The target is dihydrofolate reductase from Patellogastropoda.

Target sequence: MKIVTAMCNESRGIGFKNALPWPKLPGDYKHYRGLVAPKYTGEKTANIKGRLTWLSTDHSESNQPGVINIVITTLPKESLKSSKVHYTSESLSEAHQLALECGIKEDNIWIMGGHGIYKDAIAHPECSHLYLTRIYKEFDSDVTLPAFEHQFQKKRDLTIPDNVQEENGVRYQFEVYERT

Starting binder sequence: YYFLSAGLDPEERELYFRKMDELEAELARLREELEAAAGGGLSEREREAAEEAVYWERREEFLERLAELRRRRQ

Predicted starting complex, target first:
Amino acid sequence: MKIVTAMCNESRGIGFKNALPWPKLPGDYKHYRGLVAPKYTGEKTANIKGRLTWLSTDHSESNQPGVINIVITTLPKESLKSSKVHYTSESLSEAHQLALECGIKEDNIWIMGGHGIYKDAIAHPECSHLYLTRIYKEFDSDVTLPAFEHQFQKKRDLTIPDNVQEENGVRYQFEVYERT
Amino acid sequence: YYFLSAGLDPEERELYFRKMDELEAELARLREELEAAAGGGLSEREREAAEEAVYWERREEFLERLAELRRRRQ
Repeated sequence: MKIVTAMCNESRGIGFKNALPWPKLPGDYKHYRGLVAPKYTGEKTANIKGRLTWLSTDHSESNQPGVINIVITTLPKESLKSSKVHYTSESLSEAHQLALECGIKEDNIWIMGGHGIYKDAIAHPECSHLYLTRIYKEFDSDVTLPAFEHQFQKKRDLTIPDNVQEENGVRYQFEVYERT
Repeated sequence: YYFLSAGLDPEERELYFRKMDELEAELARLREELEAAAGGGLSEREREAAEEAVYWERREEFLERLAELRRRRQ
């Protein structure tokens, strides 16, 4: 399984009032889509989200062919108002197993938050990689990314730009980490 | 990762935050009504399910207002 997230460099802020702390960053969204979206006809991927993250999804990405949506919640699947929720799970380990049973490759299982799900993923031995957009500007936030640097080592991925990006007055950088 | 907000410009973000404040106020009223009706006996699961319905309704309202805002700018 792989984490995808973005945070303010100093505060580690990942959200504010159920929104991203920063304004629109089209280049970051394109990077995120390039990581998680199915890339070939017939390719299957899993998106693992907590309930609040699922509720904040615009669902256009959830409707893509080959995407399996797994929502971590104690609520019954029927209480979620979307036909695009394929499974519910009460744990990250159960969600991982469900994705594998659907024939999804380990490298195509994505963890998309929020805070509690990221915390569980950082501690989970089957979470091999963390893809981080590091934002070099501080914005108000009410939720942070849990510490991961003691369990992960920064790695160079040649398919990902390593230079500093700048959009809308915001500098940011793409980073990849691998579990040690 | 809050993807609905990822595509919002500053004016659209302001609309989003206003709608979230309205939602929080509505949820506070709903919690009071549920506590009064059940005598304070509702489980966390039952409370979450009731709140989910309100959230979905407000989400659809926000998407309608967002589309209207974007049309006015064309």

All structures and binding effects described here are computed predictions, and none has been measured.

## Mutant 1

What does Tyr2Phe + Ser5Tyr + Leu8Ala + Ala49Leu do to the starting binder, our first parent?

Result: It is predicted to impair binding, and the parent stays. The mutant cannot be placed reliably on the target. In the parent, Tyr2 lies against target Gly15, Asn18, Ala19 and Ser56, while Ser5 hydrogen-bonds to the target's Leu20 backbone. Losing the Tyr2 hydroxyl or crowding the serine's site could each be responsible.

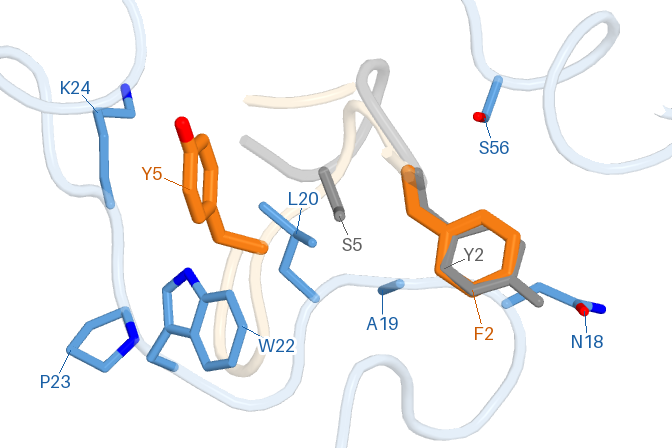
Tyr2Phe and Ser5Tyr near target Asn18, Ala19, Leu20 and Ser56, with old side chains gray, new ones orange and target residues blue. Dashes in these pictures mark polar contacts in a single prediction; the text counts only contacts that most of the models share.

## Mutant 2

How does Leu23Ala + Glu52Met fare?

Result: The pair is predicted to stabilize the complex greatly, and this mutant becomes the parent. In the binder's third helix, Met52 gives up the glutamate's salt bridge to target Arg51 but nestles against Arg51, Leu55 and Leu75. Binder Glu48 also gains hydrogen bonds to target Thr73 and Thr74. Position 23 makes no lasting contact, so a greasy side chain among leucines is the likelier explanation, though neither change is tested alone.

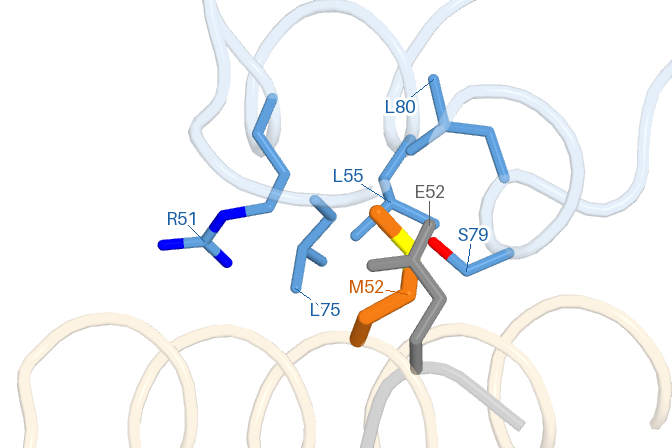
Glu52Met beside target Arg51, Leu55 and Leu75.

## Mutant 3

What follows from Phe3Ser + Gly41Glu + Glu51Met + Ala53Glu?

Result: Binding is predicted to improve, and all four changes carry forward. Near the binder's N-terminus, Phe3 touches target Asn18, Ala19, Leu20 and Ser56, whereas Ser3 keeps only Ser56. Met51 trades a salt bridge to target Arg51 for nonpolar contact with target Leu52. The new glutamates find no steady partner. Relief of crowding at position 3 or better packing at 51 may contribute.

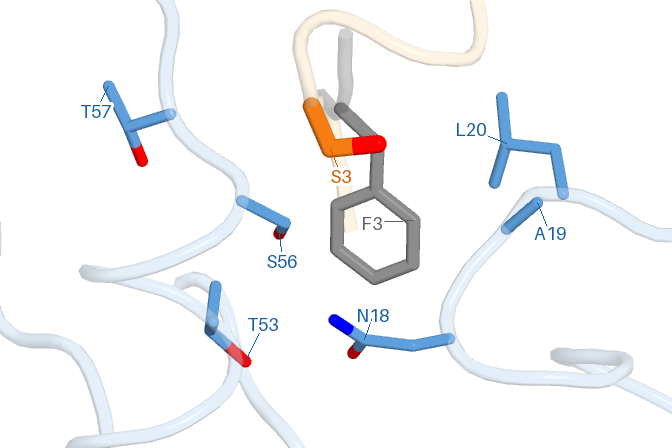
Phe3Ser with target Asn18, Ala19, Leu20 and Ser56.

## Mutant 4

What happens with Leu4Arg + Ala6Arg + Arg13Asn + Glu44Phe?

Result: A large destabilization of the complex is predicted, with no dependable binding arrangement. The parent's Leu4 rests on target residues Ser56 to Asp58, and its Arg13 hydrogen-bonds to the target backbone at Leu20, Pro21 and Trp22. Asparagine may fall short of that loop, and the new arginines may crowd the first helix.

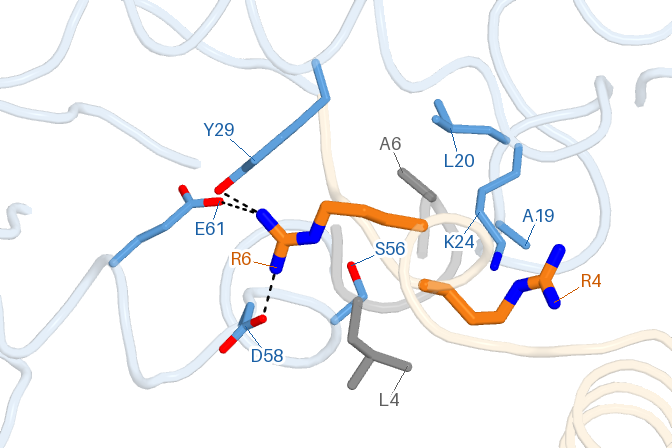
Leu4Arg and Ala6Arg near target Leu20, Lys24, Ser56 and Asp58.

## Mutant 5

Does Ser3Gln + Glu44Gln + Met52Val + Trp56Val make a difference?

Result: Predicted binding is essentially unchanged, so the parent stays. Val52 still offers a nonpolar surface, now to target Leu75 and Leu80. Val56 only grazes the target where tryptophan leans on Leu55, His59 and Lys81. Gln3 loosens its contact with target Ser56, while Gln44 settles against target Thr74. Small gains and losses may cancel.

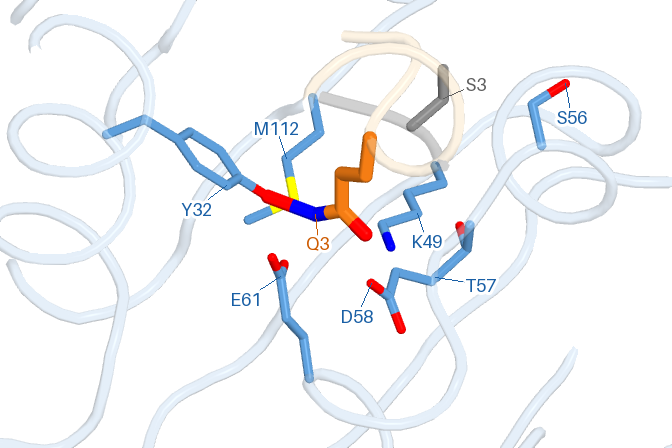
Ser3Gln near target Ser56, Thr57 and Asp58.

## Mutant 6

What is the effect of Leu4Met + Glu48Asp?

Result: The complex is predicted to be about as stable as before, and neither change is kept. Met4 preserves the backbone hydrogen bond to target Ser56. Asp48, although shorter than glutamate, retains the salt bridge to target Arg51 and the hydrogen bonds to Thr73 and Thr74. Both sites seem to accept a chemically similar replacement.

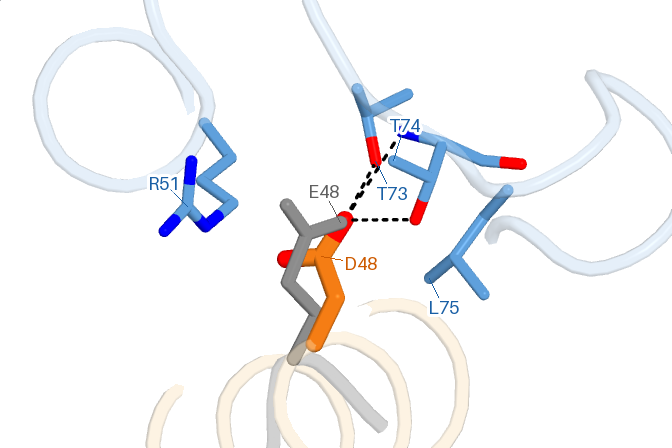
Glu48Asp with target Arg51, Thr73, Thr74 and Leu75.

## Mutant 7

How does the binder respond to Met20Lys + Arg45Phe?

Result: These changes are predicted to impair binding severely and are dropped. Locally both look useful: Lys20 adds a hydrogen bond to target Asn18, and Phe45 presses on target Leu75 and Pro76, which arginine only brushes. However, binder Tyr16 loses its hydrogen bond to Asn18, and binder Glu48 loses its bond to the Thr74 backbone. Placing a positive charge beside target Lys17 may also be costly.

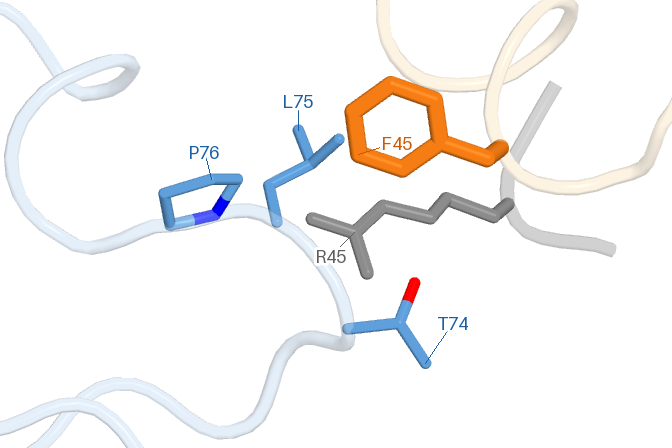
Arg45Phe beside target Thr74, Leu75 and Pro76.

## Mutant 8

What comes of Arg13Lys + Asp21Ser + Tyr55Arg + Arg59Leu?

Result: The set is predicted to destabilize the complex sharply, leaving the binder's position uncertain. All four original residues touch the target. Arg13 bonds to the Leu20 loop, Asp21 pairs with Lys17, Tyr55 covers Leu52 and Leu55, and Arg59 bonds to His59 and the backbone of Leu55 and Thr57. A leucine side chain cannot donate hydrogen bonds, but the blame cannot be assigned to one change.

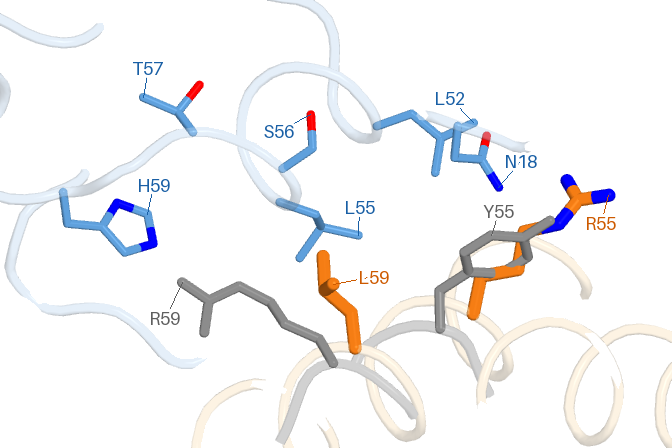
Arg59Leu and Tyr55Arg near target Leu52, Leu55, Thr57 and His59.

## Mutant 9

Where does Ser3Tyr + Asp9Ser + Arg45Glu + Met51Lys lead?

Result: It is predicted to impair binding heavily, so the parent remains. Tyr3 returns a ring to this position and contacts target Leu20 instead of Ser56. Lys51 still touches target Leu52 but brings a positive charge near target Arg51. Positions 9 and 45 have little contact before or after. Binder Glu48 loses hydrogen bonds to target Thr73 and the Thr74 backbone, a plausible part of the cost.

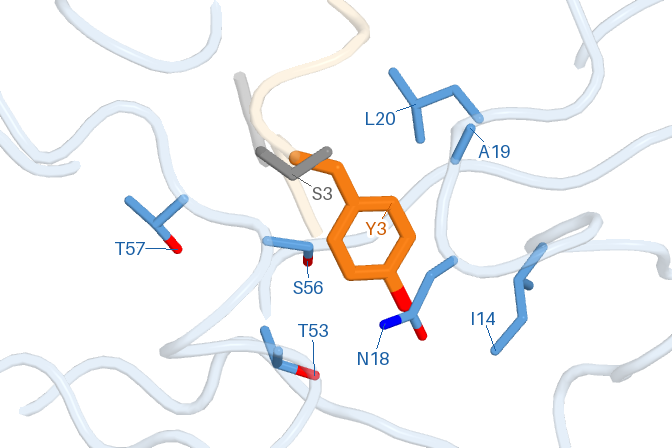
Ser3Tyr among target Ala19, Leu20 and Ser56.

## Mutant 10

What does Gly7Val + Leu8Ile + Glu44Lys do?

Result: The complex is predicted to be strongly destabilized, and no trustworthy arrangement emerges. The parent's Gly7, at the end of the first helix, hydrogen-bonds through its backbone to target Lys24; Leu8 and Glu44 merely skim the target. Glycine permits backbone angles that valine disfavors, so the change may distort this turn.

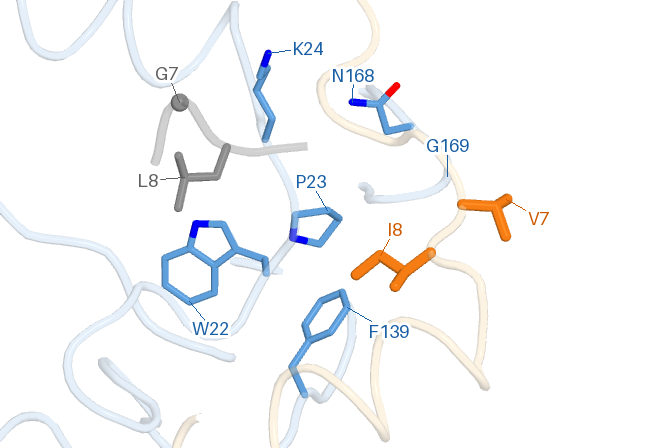
Gly7Val and Leu8Ile, overlaid on the parent's pose, near target Trp22, Pro23 and Lys24.

## Mutant 11

How does Leu4Thr + Phe17Asn + Glu44His compare with the parent?

Result: Binding is predicted to be impaired, and the changes are discarded. Thr4 adds hydrogen bonds to the target backbone from Ser56 to Asp58 but covers less of that stretch. Asn17 keeps target Lys17 and loses Phe16, while His44 meets target Thr74. The new polar bonds may not repay the lost nonpolar contact.

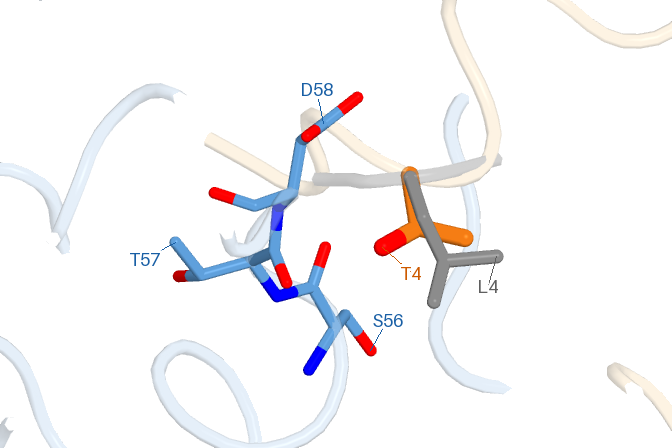
Leu4Thr beside target Ser56, Thr57 and Asp58.

## Mutant 12

What happens on introducing Arg45Gln + Glu48Lys + Ala49Ser?

Result: The combination is predicted to destabilize the complex and is not kept. Gln45 gains hydrogen bonds to target Thr74, and Ser49 remains marginal. Lys48 still touches target Arg51 and Leu75 but forfeits the salt bridge and the bonds to Thr73 and Thr74. Reversing the charge next to an arginine is the most likely cause.

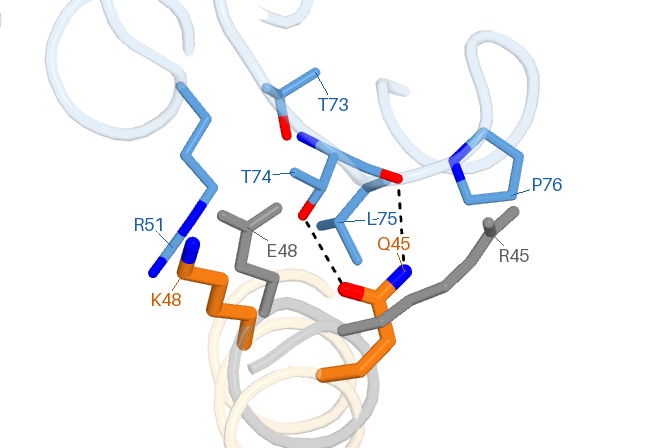
Glu48Lys and Arg45Gln near target Arg51, Thr73 and Thr74.

## Mutant 13

What is the outcome of Ser5Arg + Phe17His?

Result: A major impairment of binding is predicted, so the parent stands. His17 keeps the phenylalanine's contacts with target Phe16 and Lys17. Arg5 still touches target Ala19 but loses the serine's hydrogen bond to the Leu20 backbone. Together with mutant 1, this suggests that position 5 suits a small hydrogen-bond donor.

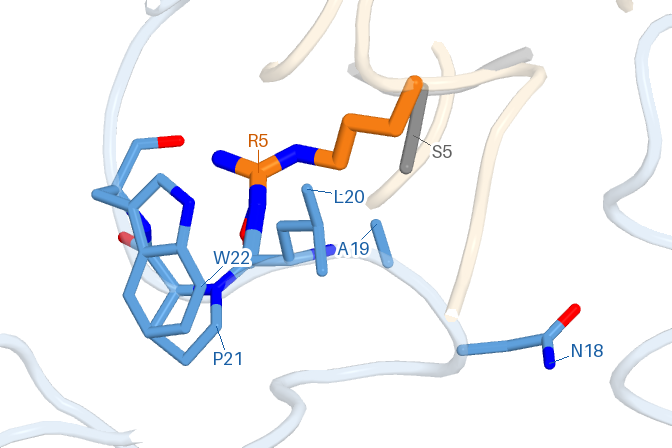
Ser5Arg beside target Ala19, Leu20 and Pro21.

## Mutant 14

How does Leu4Ile + Arg13Phe + Phe17Arg turn out?

Result: Predicted binding holds roughly level, and the parent is retained. Ile4 keeps the backbone bond to target Ser56. Phe13 exchanges the arginine's hydrogen bonds for contact with target Ala19, and Arg17 has no steady partner. Binder Tyr1 and Tyr2 shift toward target Leu20, Gly15 and Asn18, perhaps compensating. Arg13 is therefore replaceable in at least this setting.

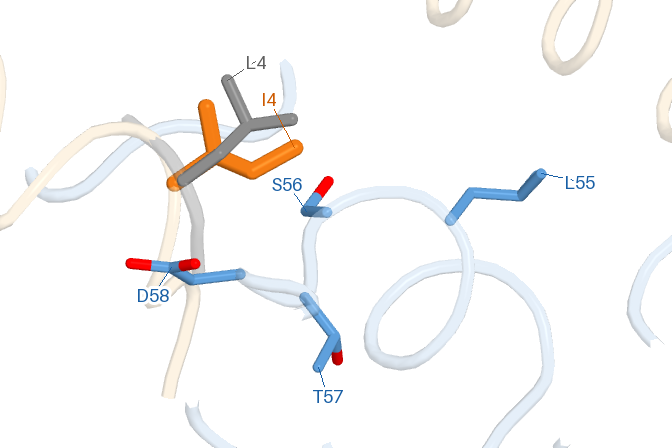
Leu4Ile with target Ser56, Thr57 and Asp58.

## Mutant 15

What about Arg13Pro + Glu48Ile?

Result: This pair is predicted to destabilize the complex severely, and the binder has no reliable placement. Both side chains lose their capacity for hydrogen bonding, and Ile48 cannot pair with target Arg51. Since phenylalanine is tolerated at 13 in mutant 14, proline's tendency to disrupt a helix may matter more there than the missing bonds.

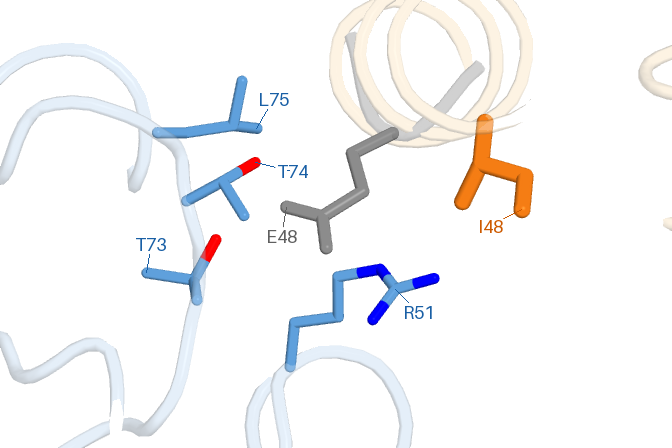
Glu48Ile, overlaid on the parent's pose, near target Arg51, Thr73 and Thr74.

## Mutant 16

What does Glu48Lys + Arg59Gly bring?

Result: Binding is predicted to be greatly impaired, again without a credible arrangement. The third helix loses both the acid facing target Arg51 and the arginine that grips target Leu55, Thr57 and His59. The penalty exceeds that of mutant 12, which also carries Lys48, hinting that Arg59 matters in its own right.

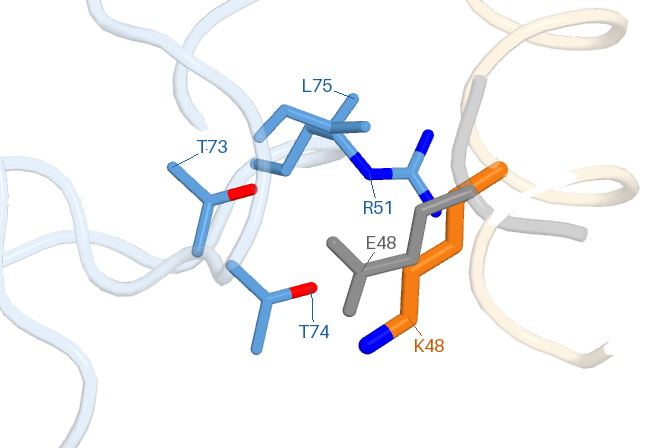
Glu48Lys near target Arg51, Thr73, Thr74 and Leu75.

## Mutant 17

What results from Lys19Met + Arg31Glu + Glu32Ala?

Result: These changes are predicted to improve binding, and the mutant becomes the parent. All lie in the second helix, with no lasting target contact before or after. Elsewhere, binder Tyr1 gains target Leu20 and loses Val4 and Ala6, while Tyr2 gains Gly15 and Asn18 and loses Tyr29. The contacts do not explain the gain; an effect on helix stability or overall charge is possible.

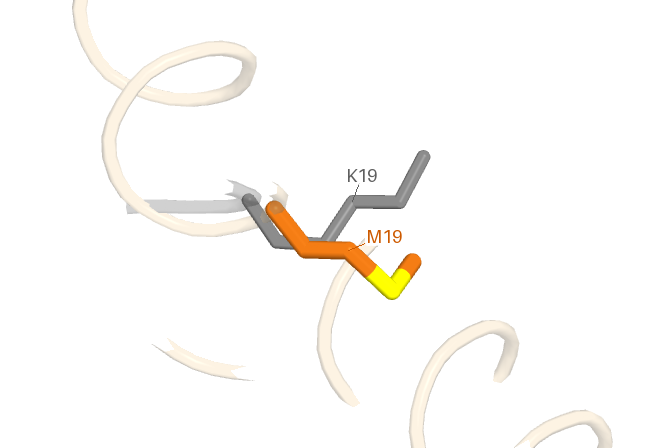
Lys19Met, with no target residue close enough to be drawn.

## Mutant 18

What does Glu31Arg + Met52Gln do to this parent?

Result: It is predicted to destabilize the complex and is not adopted. Arg31 stays clear of the target. Gln52 keeps target Leu75 and Leu80 and hydrogen-bonds to the Ser79 backbone, but lets go of Leu55. A polar group probably suits this leucine patch less well, although the reversal at 31 may contribute.

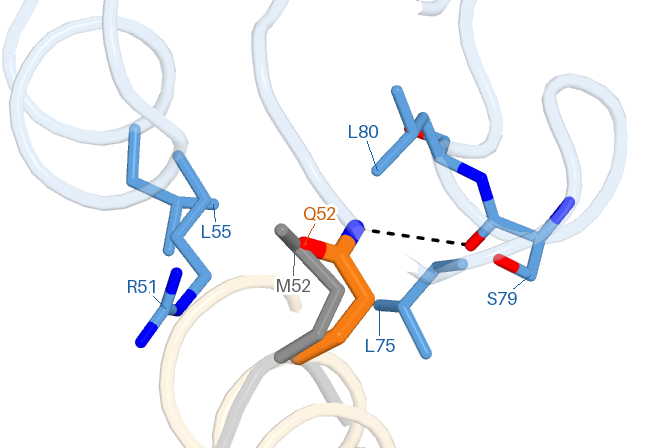
Met52Gln among target Leu55, Leu75, Ser79 and Leu80.

## What the target wants

The best design overall is mutant 17, which also carries the changes of mutants 2 and 3. It is predicted to bind far better than the starting binder, with a confidently modelled interface.

Final binder sequence: YYSLSAGLDPEERELYFRMMDEAEAELARLEAELEAAAGGELSEREREAAMMEVYWERREEFLERLAELRRRRQ

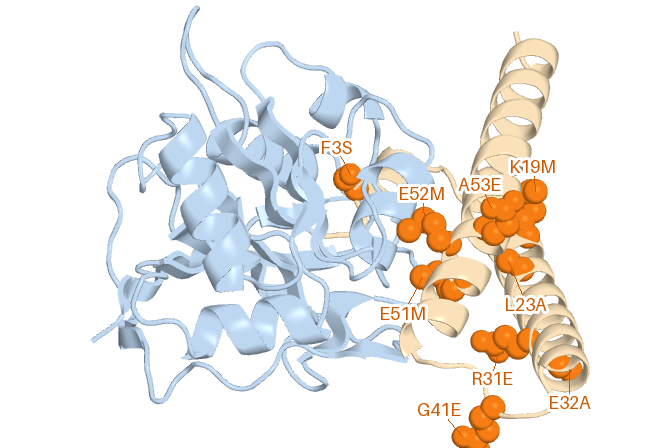
The final complex, with the target pale blue, the binder pale orange and side chains that differ from the start as orange spheres.

Most changes are tested in groups, so preferences at single positions are inferences. At the binder's N-terminus, the predictions favor keeping Tyr1, never varied here, which hydrogen-bonds to target Asp28, Met112 and Tyr118, and Tyr2 against target Asn18 to Leu20. They favor a non-aromatic polar residue at 3, leucine, isoleucine or methionine at 4 beside target Ser56, serine at 5 for the Leu20 backbone, and glycine at 7.

In the second helix, the best design uses Arg13, Tyr16, Phe17 and Asp21 to hold the target loop from Phe16 to Trp22, though positions 13 and 17 allow some exchange. In the third, the predictions favor an acid at 48 for target Arg51, Thr73 and Thr74, nonpolar residues at 51 and 52 for target Leu52, Leu55, Leu75 and Leu80, and arginine at 59 for the backbone of target Leu55 and Thr57.

They disfavor bulk at 5, proline within the second helix, positive charge facing target Arg51 or Lys17, and trading nonpolar contact at 4 or 52 for an extra hydrogen bond.